# Antibody variants against a Pseudoalteromonas STAS domain protein

The target is a STAS domain-containing protein from Pseudoalteromonas, and the binder is an antibody Fv.

Target sequence: MFAAHGKWQINIAPPVIFVNLIGAFNREGVRAFEQQAVTEVSSFPAGSLQRVVINLAQCELATSDSMEALQNYFSAVASRGYQEIDFIGVNALSRQLLTRLWQDQPVKVLFYLDADAYLIQHPHYRDAAPWLRVSTNQ

Starting heavy and light chains: VH: EVQLQQSGTVLARPGTSVKMSCKASGYTFTSHAIHWVKQRPGQGLEWIGSIIPGNGKTNYKQKFKGKAKLTAVTSASTAYMEVNSLTNEDSAVYYCTRAAFGIGLDYWGQGTLVTVSA VL: DIQMTQTTSSLSASLGDRVTIGCRASQDLLGFLNWYQQKPDGAVRLLIYYASKLFSGVPSRFSGSGSGTHFSLTISNLEQEDIGTYFCHQYLQNPRTFGSGTKLEIK

The predicted pose of the binder on its target:
């Protein structure tokens, strides 16, 4: 009924899935994103993907509309049996919200300030997604 | 068909301990936290704490630290709560309940009645 | 700690009535507010989660509304089986806390 809102990029470098979420999402936008994510993940063997890296630097997560729309996606991620979920580029409010959503989950959740902070800990993923290099005019 | 089956009524003497159980079925036990809630007769609901069976992490309300001990045996899909040094103030119904992502406490056990009397 | 306040401790209503139960939080909950029903036999079940979402298997005559610090549970077309005590509950932070409850009786 409504046009999909929100933009995304998905890059898979096993064992990691790199997700960039951009803008404000509505329900239709999350559904479109999820359909594409399932299609891309399905080409990999079961159990071969162990970590999800979610860049929220350009996402309006803290609005009630985006949080409500993305809740189903985050719920699906929480149930997939990943070893670790890494969030990049969250502000204080978004970190508070994500901390509360994930507080009862067994999966390890880590927060990184930006892509540069992530790559300090994981330099071998520098070329895994275009958006990991955006801050690299250094 | 998520179900949480709690152990039966306990009659206990002051100064002793009680260990009650919460057996889960209908879902993957290690994927959801188990929370415990106390209700004294004629009173409201009071959160005690939680355990994540998948990693063993616990959280307690401050007044229950050292008073209640939460454990889980993943092979038996069972969570346990032990309440020590029982007094009349511990006479209550104790509920276990499951936490689900974004929903909170979604399914509840039937409760375990503990009565402490001299 | 987040205090949850239900100022009405009991309500008396007739079959078919529309009943509204209020709940206030001491700080913004960001929508992390649930409604529970406790039957007279002690059984507890979730009715509404995230302030307004109907839980699976719960009749549509139950609805939740509100945001921030003010929330309401509405029961339309009251039925005999709706007798019990209704609790609001916050799951924004630990310690998780409940309202004191509103007991619903049928005249």
């Amino acid at each position: 009924m409504f046009a999909a809102h929100g933009k995304w990029q998905i890059n898979i470098a096993p064992p990691v899935i790199f997700v960039n979420l951009i803008g404000a999402f509505n329900r239709e936008g999350v559904r479109a994103f999820e359909q594409q994510a399932v299609t891309e993940v399905s080409s990999f063997p079961a159990g071969s993907l162990q970590r999800v890296v979610i860049n929220l630097a350009q996402c309006e997560l803290a609005t009630s509309d985006s949080m409500e729309a993305l809740q189903n996606y985050f719920s699906a991620v929480a149930s997939r049996g990943y070893q670790e979920i890494d969030f990049i580029g969250v502000n204080a409010l978004s970190r508070q919200l994500l901390t509360r959503l994930w507080q009862d989950q067994p999966v390890k959740v880590l927060f990184y300030l930006d892509a540069d902070a992530y790559l300090i800990q994981h330099p071998h993923y520098r070329d895994a997604a275009p958006w990991l290099r955006v801050s690299t005019n250094q | 068909e998520v179900q949480l089956q709690q152990s039966g009524t306990v009659l206990a003497r002051p100064g002793t301990s009680v260990k009650m159980s919460c057996k889960a079925s209908g879902y993957t036990f290690t994927s959801h936290a188990i929370h415990w809630v106390k209700q004294r007769p004629g009173q409201g609901l009071e959160w005690i704490g939680s355990i994540i069976p998948g990693n063993g992490k616990t959280n307690y309300k401050q007044k229950f630290k050292g008073k209640a001990k939460l454990t889980a045996v993943t092979s038996a899909s069972t969570a346990y709560m032990e309440v020590n040094s029982l007094t009349n103030e511990d006479s209550a119904v104790y509920y276990c309940t499951r936490a689900a992502f974004g929903i909170g406490l979604d399914y509840w056990g039937q409760g375990t009645l503990v009565t402490v009397s001299a | 700690d987040i205090q949850m306040t239900q100022t009405t401790s009991s309500l008396s209503a007739s079959l078919g009535d529309r009943v509204t139960i209020g709940c206030r939080a001491s700080q913004d909950l960001l929508g992390f507010l649930n409604w529970y029903q406790q039957k007279p036999d002690g059984a507890v079940r979730l009715l509404i989660y995230y302030a307004s979402k109907l839980f699976s298997g719960v009749p549509s005559r139950f609805s939740g509304s509100g945001s921030g610090t003010h929330f309401s549970l509405t029961i339309s077309n009251l039925e005999q089986e709706d007798i019990g005590t209704y609790f609001c509950h916050q799951y924004l932070q630990n310690p998780r806390t409940f309202g004191s409850g509103t007991k619903l009786e049928i005249k």

The target site spans two helical stretches, Met67 to Ala78 and Leu93 to Gln103, and the loop Asp104–Gln105–Pro106. Numbering runs sequentially along each chain, and antibody residues are marked heavy or light. All structures and outcomes are computed rather than measured, with each change judged from a predicted interface. The starting design is the first lead.

## 1. Heavy S31Y, light N94S

Heavy Ser31 grazes target Gln105 and Pro106, while light Asn94 brushes target Gln103. The mutant is predicted to bind much worse and has no reliable pose. Such faint contacts do not explain the loss.

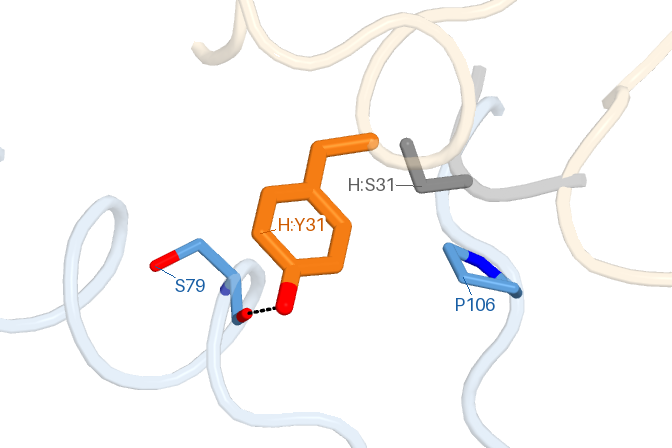
Heavy S31Y near target Ser79 and Pro106, with the old side chain gray, the new one orange and target residues blue. In every panel, a dashed line is a polar contact in that particular model; some don't hold up in repeat predictions, and the text doesn't count them.

## 2. Light F32P and Y91W

Light Phe32 rests on target Leu101, and the backbone of light Tyr91 hydrogen-bonds to target Gln103. The pair is predicted to be strongly deleterious, leaving the docking uncertain. Proline removes an aromatic surface and may distort CDR-L1, while tryptophan may crowd its neighbors.

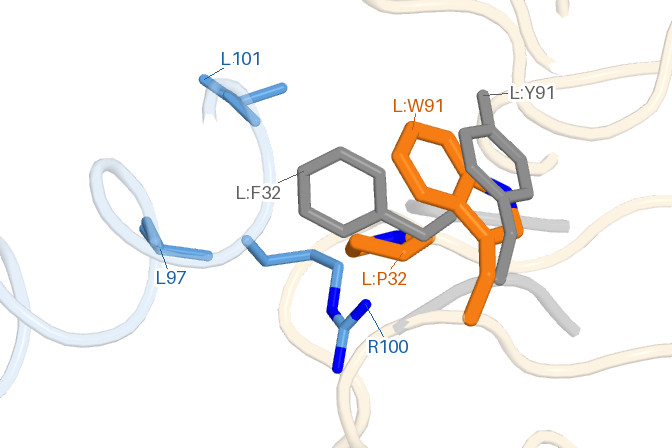
Light Y91W and F32P with target Leu97, Arg100 and Leu101.

## 3. Light F32L and N94Q

These replacements alter light Phe32, against target Leu101, and light Asn94, at the fringe of target Gln103. Predicted binding is far worse, with no dependable complex. Both changes are conservative, so exact shape may matter at one or both positions.

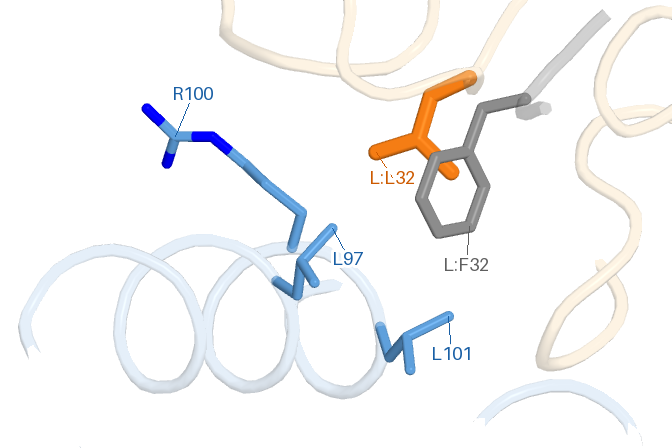
Light F32L beside target Leu97, Arg100 and Leu101.

## 4. Heavy A33E and G102Y

Heavy Ala33 lies against target Asp104, and the backbone of heavy Gly102 hydrogen-bonds to target Gln71. The mutant is predicted to be highly deleterious, and its placement is unresolved. Glutamate would put a negative charge beside the aspartate, a plausible cause, although the tyrosine may contribute.

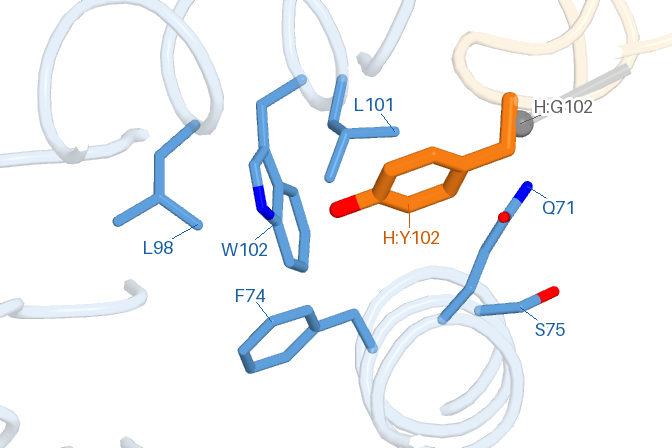
Heavy G102Y, overlaid on the lead's pose, near target Gln71, Phe74, Leu101 and Trp102.

## 5. Heavy F101I, light N94S

Heavy Phe101 sits among target Phe74, Ser75, Ala78, Leu101, Trp102 and Gln105; light Asn94 only skims target Gln103. This combination is predicted to bind much worse, without a credible pose. Isoleucine offers less surface, but N94S also appears in mutant 1, so the heavy replacement need not be responsible.

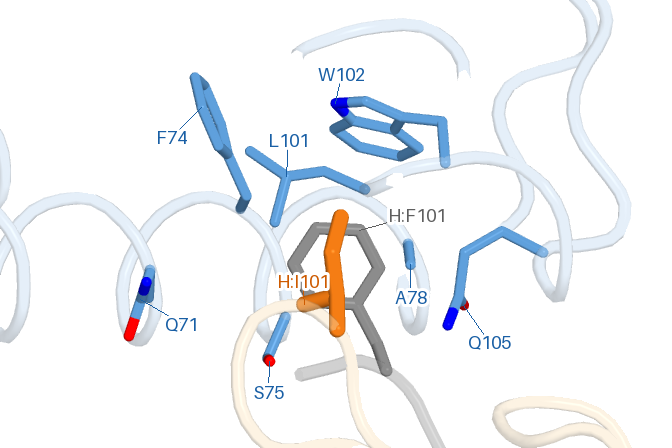
Heavy F101I among target Phe74, Ser75, Ala78, Leu101 and Trp102.

## 6. Heavy G102F, light L92F

Heavy Gly102 meets target Gln71 through its backbone. Light Leu92 lies along target Arg100 and makes a backbone hydrogen bond to it. The mutant is predicted to bind better and becomes the current lead.

Heavy Phe102 trades the hydrogen bond for packing against target Gln71 and Leu101. Light Phe92 keeps both interactions with Arg100, and light Leu30 gains contact with target Leu93. The rings probably bury more nonpolar surface, though their contributions cannot be separated.

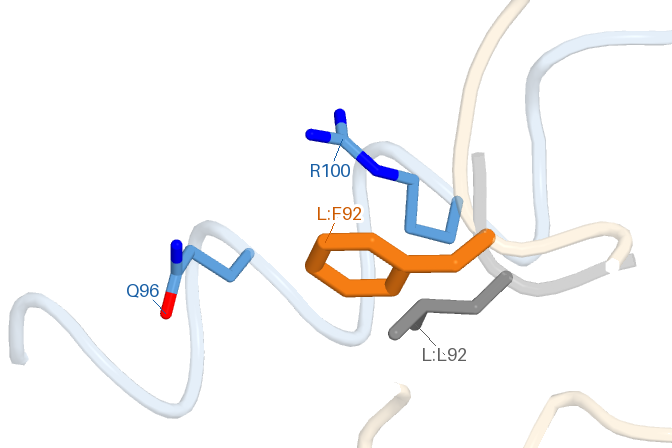
Light L92F next to target Gln96 and Arg100.

## 7. Heavy I52V and F101L, light F32G and F92Y

Heavy Ile52 touches target Asp104 and Pro106, and heavy Phe101 nestles between the target helices. Light Phe32 covers target Leu97, Arg100 and Leu101, while light Phe92 also engages Arg100. The set is predicted to be severely deleterious, and no pose is trustworthy. Three side chains shrink at once, which likely leaves gaps.

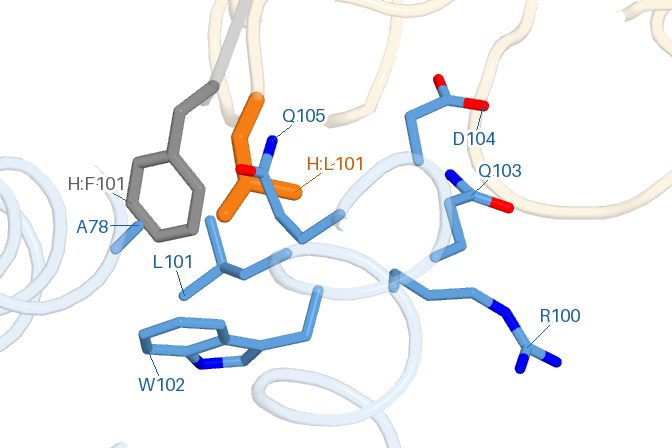
Heavy F101L, superposed on the lead's pose, with target Ala78, Leu101, Trp102 and Gln105.

## 8. Heavy F102Y, light F32P, Q93R and R96K

Heavy Phe102 contacts target Gln71 and Leu101, and light Phe32 spans target Leu97, Arg100 and Leu101. Light Gln93 grazes target Arg100, and light Arg96 forms a salt bridge with target Asp104. The mutant is predicted to bind far worse, with an uncertain orientation. Possible causes include losing the light Phe32 ring, placing a positive charge near Arg100 and altering the salt bridge's geometry.

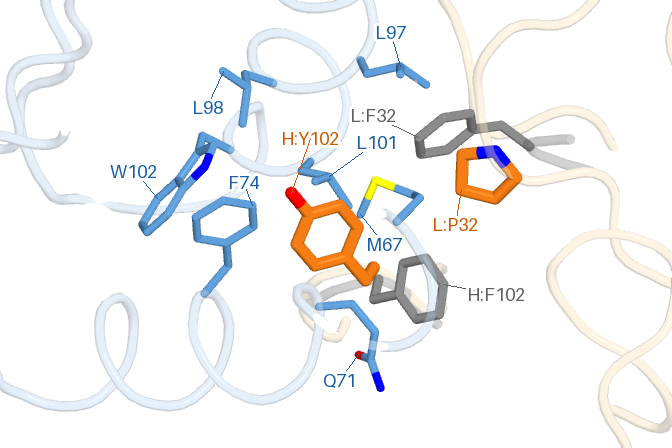
Heavy F102Y and light F32P, set on the lead's pose, near target Gln71, Leu97 and Leu101.

## 9. Heavy F101Y, light L30S

Heavy Phe101 occupies the patch around target Phe74, Leu101 and Trp102. Light Leu30 leans on target Leu93, Gln96 and Leu97. A strongly deleterious effect is predicted, and docking is unreliable. Both replacements bring a hydroxyl to largely nonpolar surfaces, where shedding water may be costly.

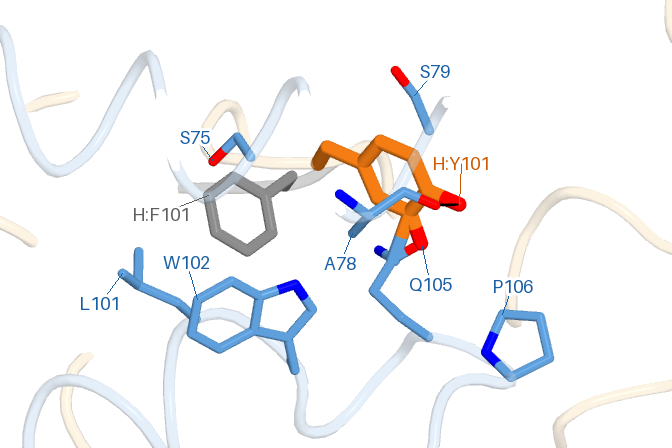
Heavy F101Y with target Ser75, Ala78, Leu101, Trp102 and Gln105.

## 10. Heavy H35E, light F92V

Heavy His35 hydrogen-bonds to target Asp104, and light Phe92 lies against and bonds to target Arg100. The pair is predicted to bind much worse and yields no convincing complex. Glutamate probably repels Asp104, and valine would cover less of the arginine.

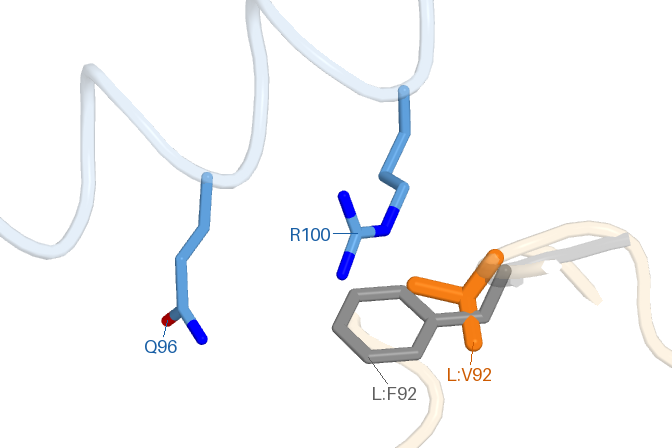
Light F92V, placed on the lead's pose, beside target Gln96 and Arg100.

## 11. Heavy F102L, light Y91H, N94Y and R96W

Heavy Phe102 rests against target Gln71 and Leu101. Light Tyr91 bonds to target Gln103, light Asn94 brushes it, and light Arg96 pairs with target Asp104. Together the replacements are predicted to be highly deleterious, with the binding mode unresolved. Tryptophan cannot supply the salt bridge, making it one suspect among the four.

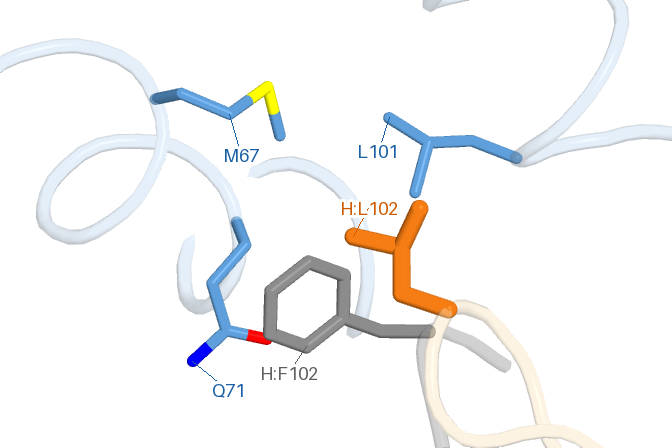
Heavy F102L, overlaid on the lead's pose, with target Met67, Gln71 and Leu101.

## 12. Heavy T58I, A99S and F101I, light L30Y

Heavy Thr58 has no consistent target contact, heavy Ala99 abuts target Asp104, and heavy Phe101 fills the patch by target Trp102. Light Leu30 touches target Leu93, Gln96 and Leu97. The set is predicted to be beneficial, and all four replacements enter the current lead.

Heavy Ser99 adds a hydrogen bond to Asp104, an attractive but untested explanation. Heavy Ile101 keeps its predecessor's partners except target Phe74, light Tyr30 covers Leu93 and Leu97, and heavy Ile58 makes no steady contact. Heavy Phe102 and light Tyr50 now reach target Glu68, while light Phe32 leaves Leu97. F101I is thus tolerated in this setting, which adds to the suspicion on light N94S in mutant 5.

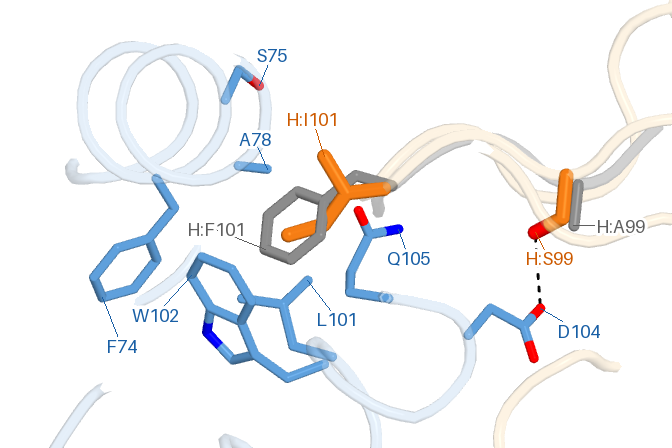
Heavy F101I and A99S with target Leu101, Trp102, Asp104 and Gln105.

## 13. Heavy G54D, light Y30K

Heavy Gly54 just reaches target Pro106, and light Tyr30 lies across target Leu93 and Leu97. This mutant is predicted to bind far worse. Heavy Asp54 rests on Pro106, but light Lys30 retains only Leu97, and light Tyr91 loses its bond to target Gln103. Both new charges face nonpolar side chains, probably a poor match.

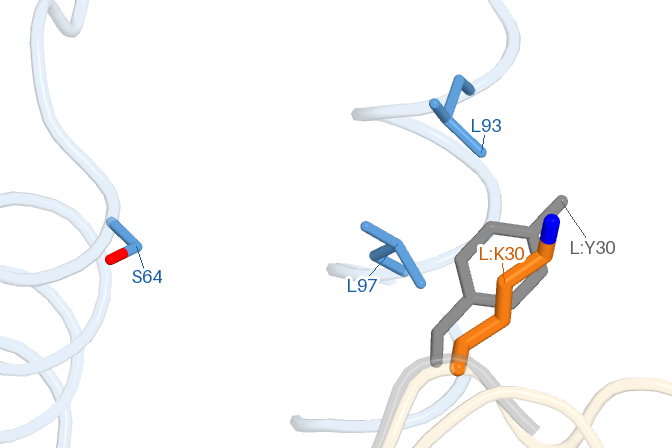
Light Y30K near target Ser64, Leu93 and Leu97.

## 14. Heavy I101T, light Y91H

Heavy Ile101 contacts target Ser75, Ala78, Leu101, Trp102 and Gln105, and light Tyr91 makes its backbone bond to target Gln103. The prediction is strongly deleterious.

Heavy Thr101 gains a hydrogen bond to Gln105 but otherwise touches only Leu101, and light His91 has no lasting target contact. Heavy Asn55 loses its bond to the target Pro106 backbone, and heavy Phe102 and light Tyr50 withdraw from target Glu68. One new polar bond apparently cannot offset so much lost contact.

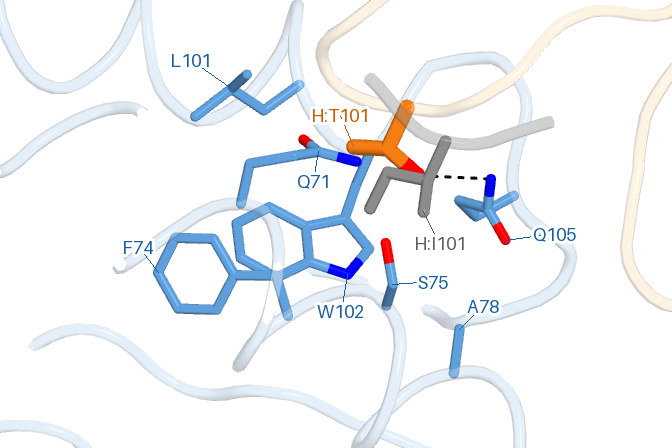
Heavy I101T among target Ser75, Ala78, Leu101, Trp102 and Gln105.

## 15. Heavy I52T and F102E

Heavy Ile52 lines the target loop from Asp104 to Pro106, and heavy Phe102 touches target Met67, Glu68, Gln71 and Leu101. The mutant is predicted to bind much worse, and its pose is undetermined. Both replacements remove hydrophobic surface, and the glutamate may also repel Glu68.

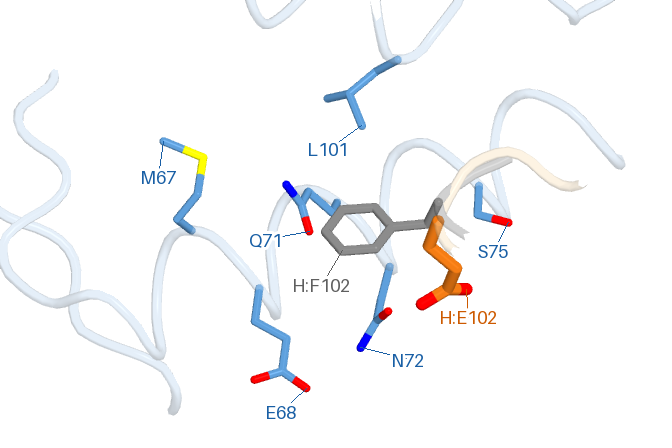
Heavy F102E with target Met67, Glu68, Gln71 and Leu101.

## 16. Heavy I103K, light K53N

Heavy Ile103 has no persistent target contact. Light Lys53 touches target Glu68 and forms a salt bridge with it, but also sits near the positive target Arg27. The pair is predicted to be beneficial and becomes the current lead.

Light Asn53 hydrogen-bonds to Glu68, while heavy Phe102 loses contact with that residue. A neutral amide may keep a polar link without repelling Arg27. Heavy Lys103 makes no steady contact, but an indirect contribution remains possible.

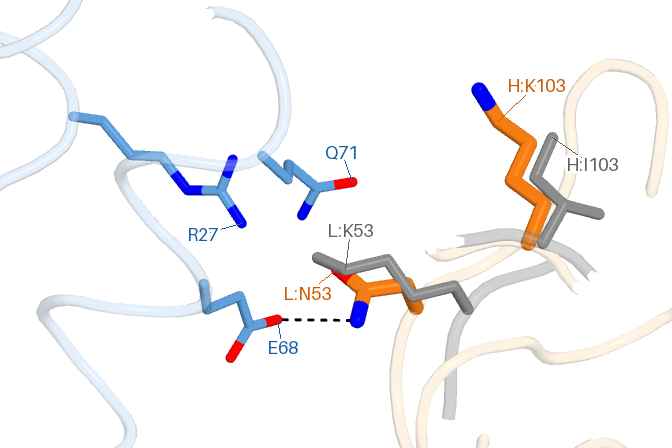
Light K53N and heavy I103K with target Arg27, Glu68 and Gln71.

## The final design

Mutant 16 is the best overall, with a confidently modelled interface, and is predicted to bind far better than the start. It carries heavy T58I, A99S, F101I, G102F and I103K, plus light L30Y, K53N and L92F.

Final heavy and light chains: VH: EVQLQQSGTVLARPGTSVKMSCKASGYTFTSHAIHWVKQRPGQGLEWIGSIIPGNGKINYKQKFKGKAKLTAVTSASTAYMEVNSLTNEDSAVYYCTRSAIFKGLDYWGQGTLVTVSA VL: DIQMTQTTSSLSASLGDRVTIGCRASQDLYGFLNWYQQKPDGAVRLLIYYASNLFSGVPSRFSGSGSGTHFSLTISNLEQEDIGTYFCHQYFQNPRTFGSGTKLEIK

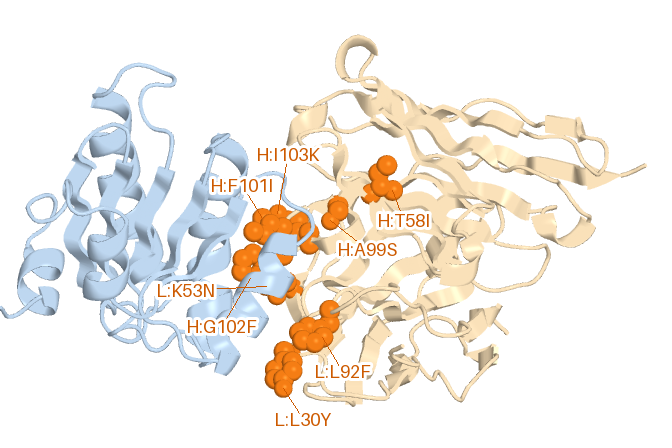
The final complex, with the target pale blue, the binder pale orange and side chains that differ from the start as orange spheres.

## What this target wants

The predictions favor surrounding target Asp104 with complementary partners: hydrogen bonds from heavy His35 and Ser99, a salt bridge from light Arg96, and a small neighbor in heavy Ala33. Heavy Ile52 and Asn55 hold the rest of that loop.

On the helices, they favor hydrophobic side chains around target Leu101: isoleucine or phenylalanine at heavy 101, and phenylalanine at heavy 102 and light 32. Tyrosine or leucine at light 30 covers target Leu93 and Leu97, and light Phe92 lies against target Gln96 and Arg100. At the polar edge, light Asn53, Tyr49 and the Tyr91 backbone bond to target Glu68, Gln71 and Gln103, respectively.

The predictions argue against acids near target Asp104 or Glu68, small polar or charged residues on the hydrophobic patches, and replacing light Phe32, Tyr91 or Asn94. Because every mutant combines replacements, these preferences remain inferences.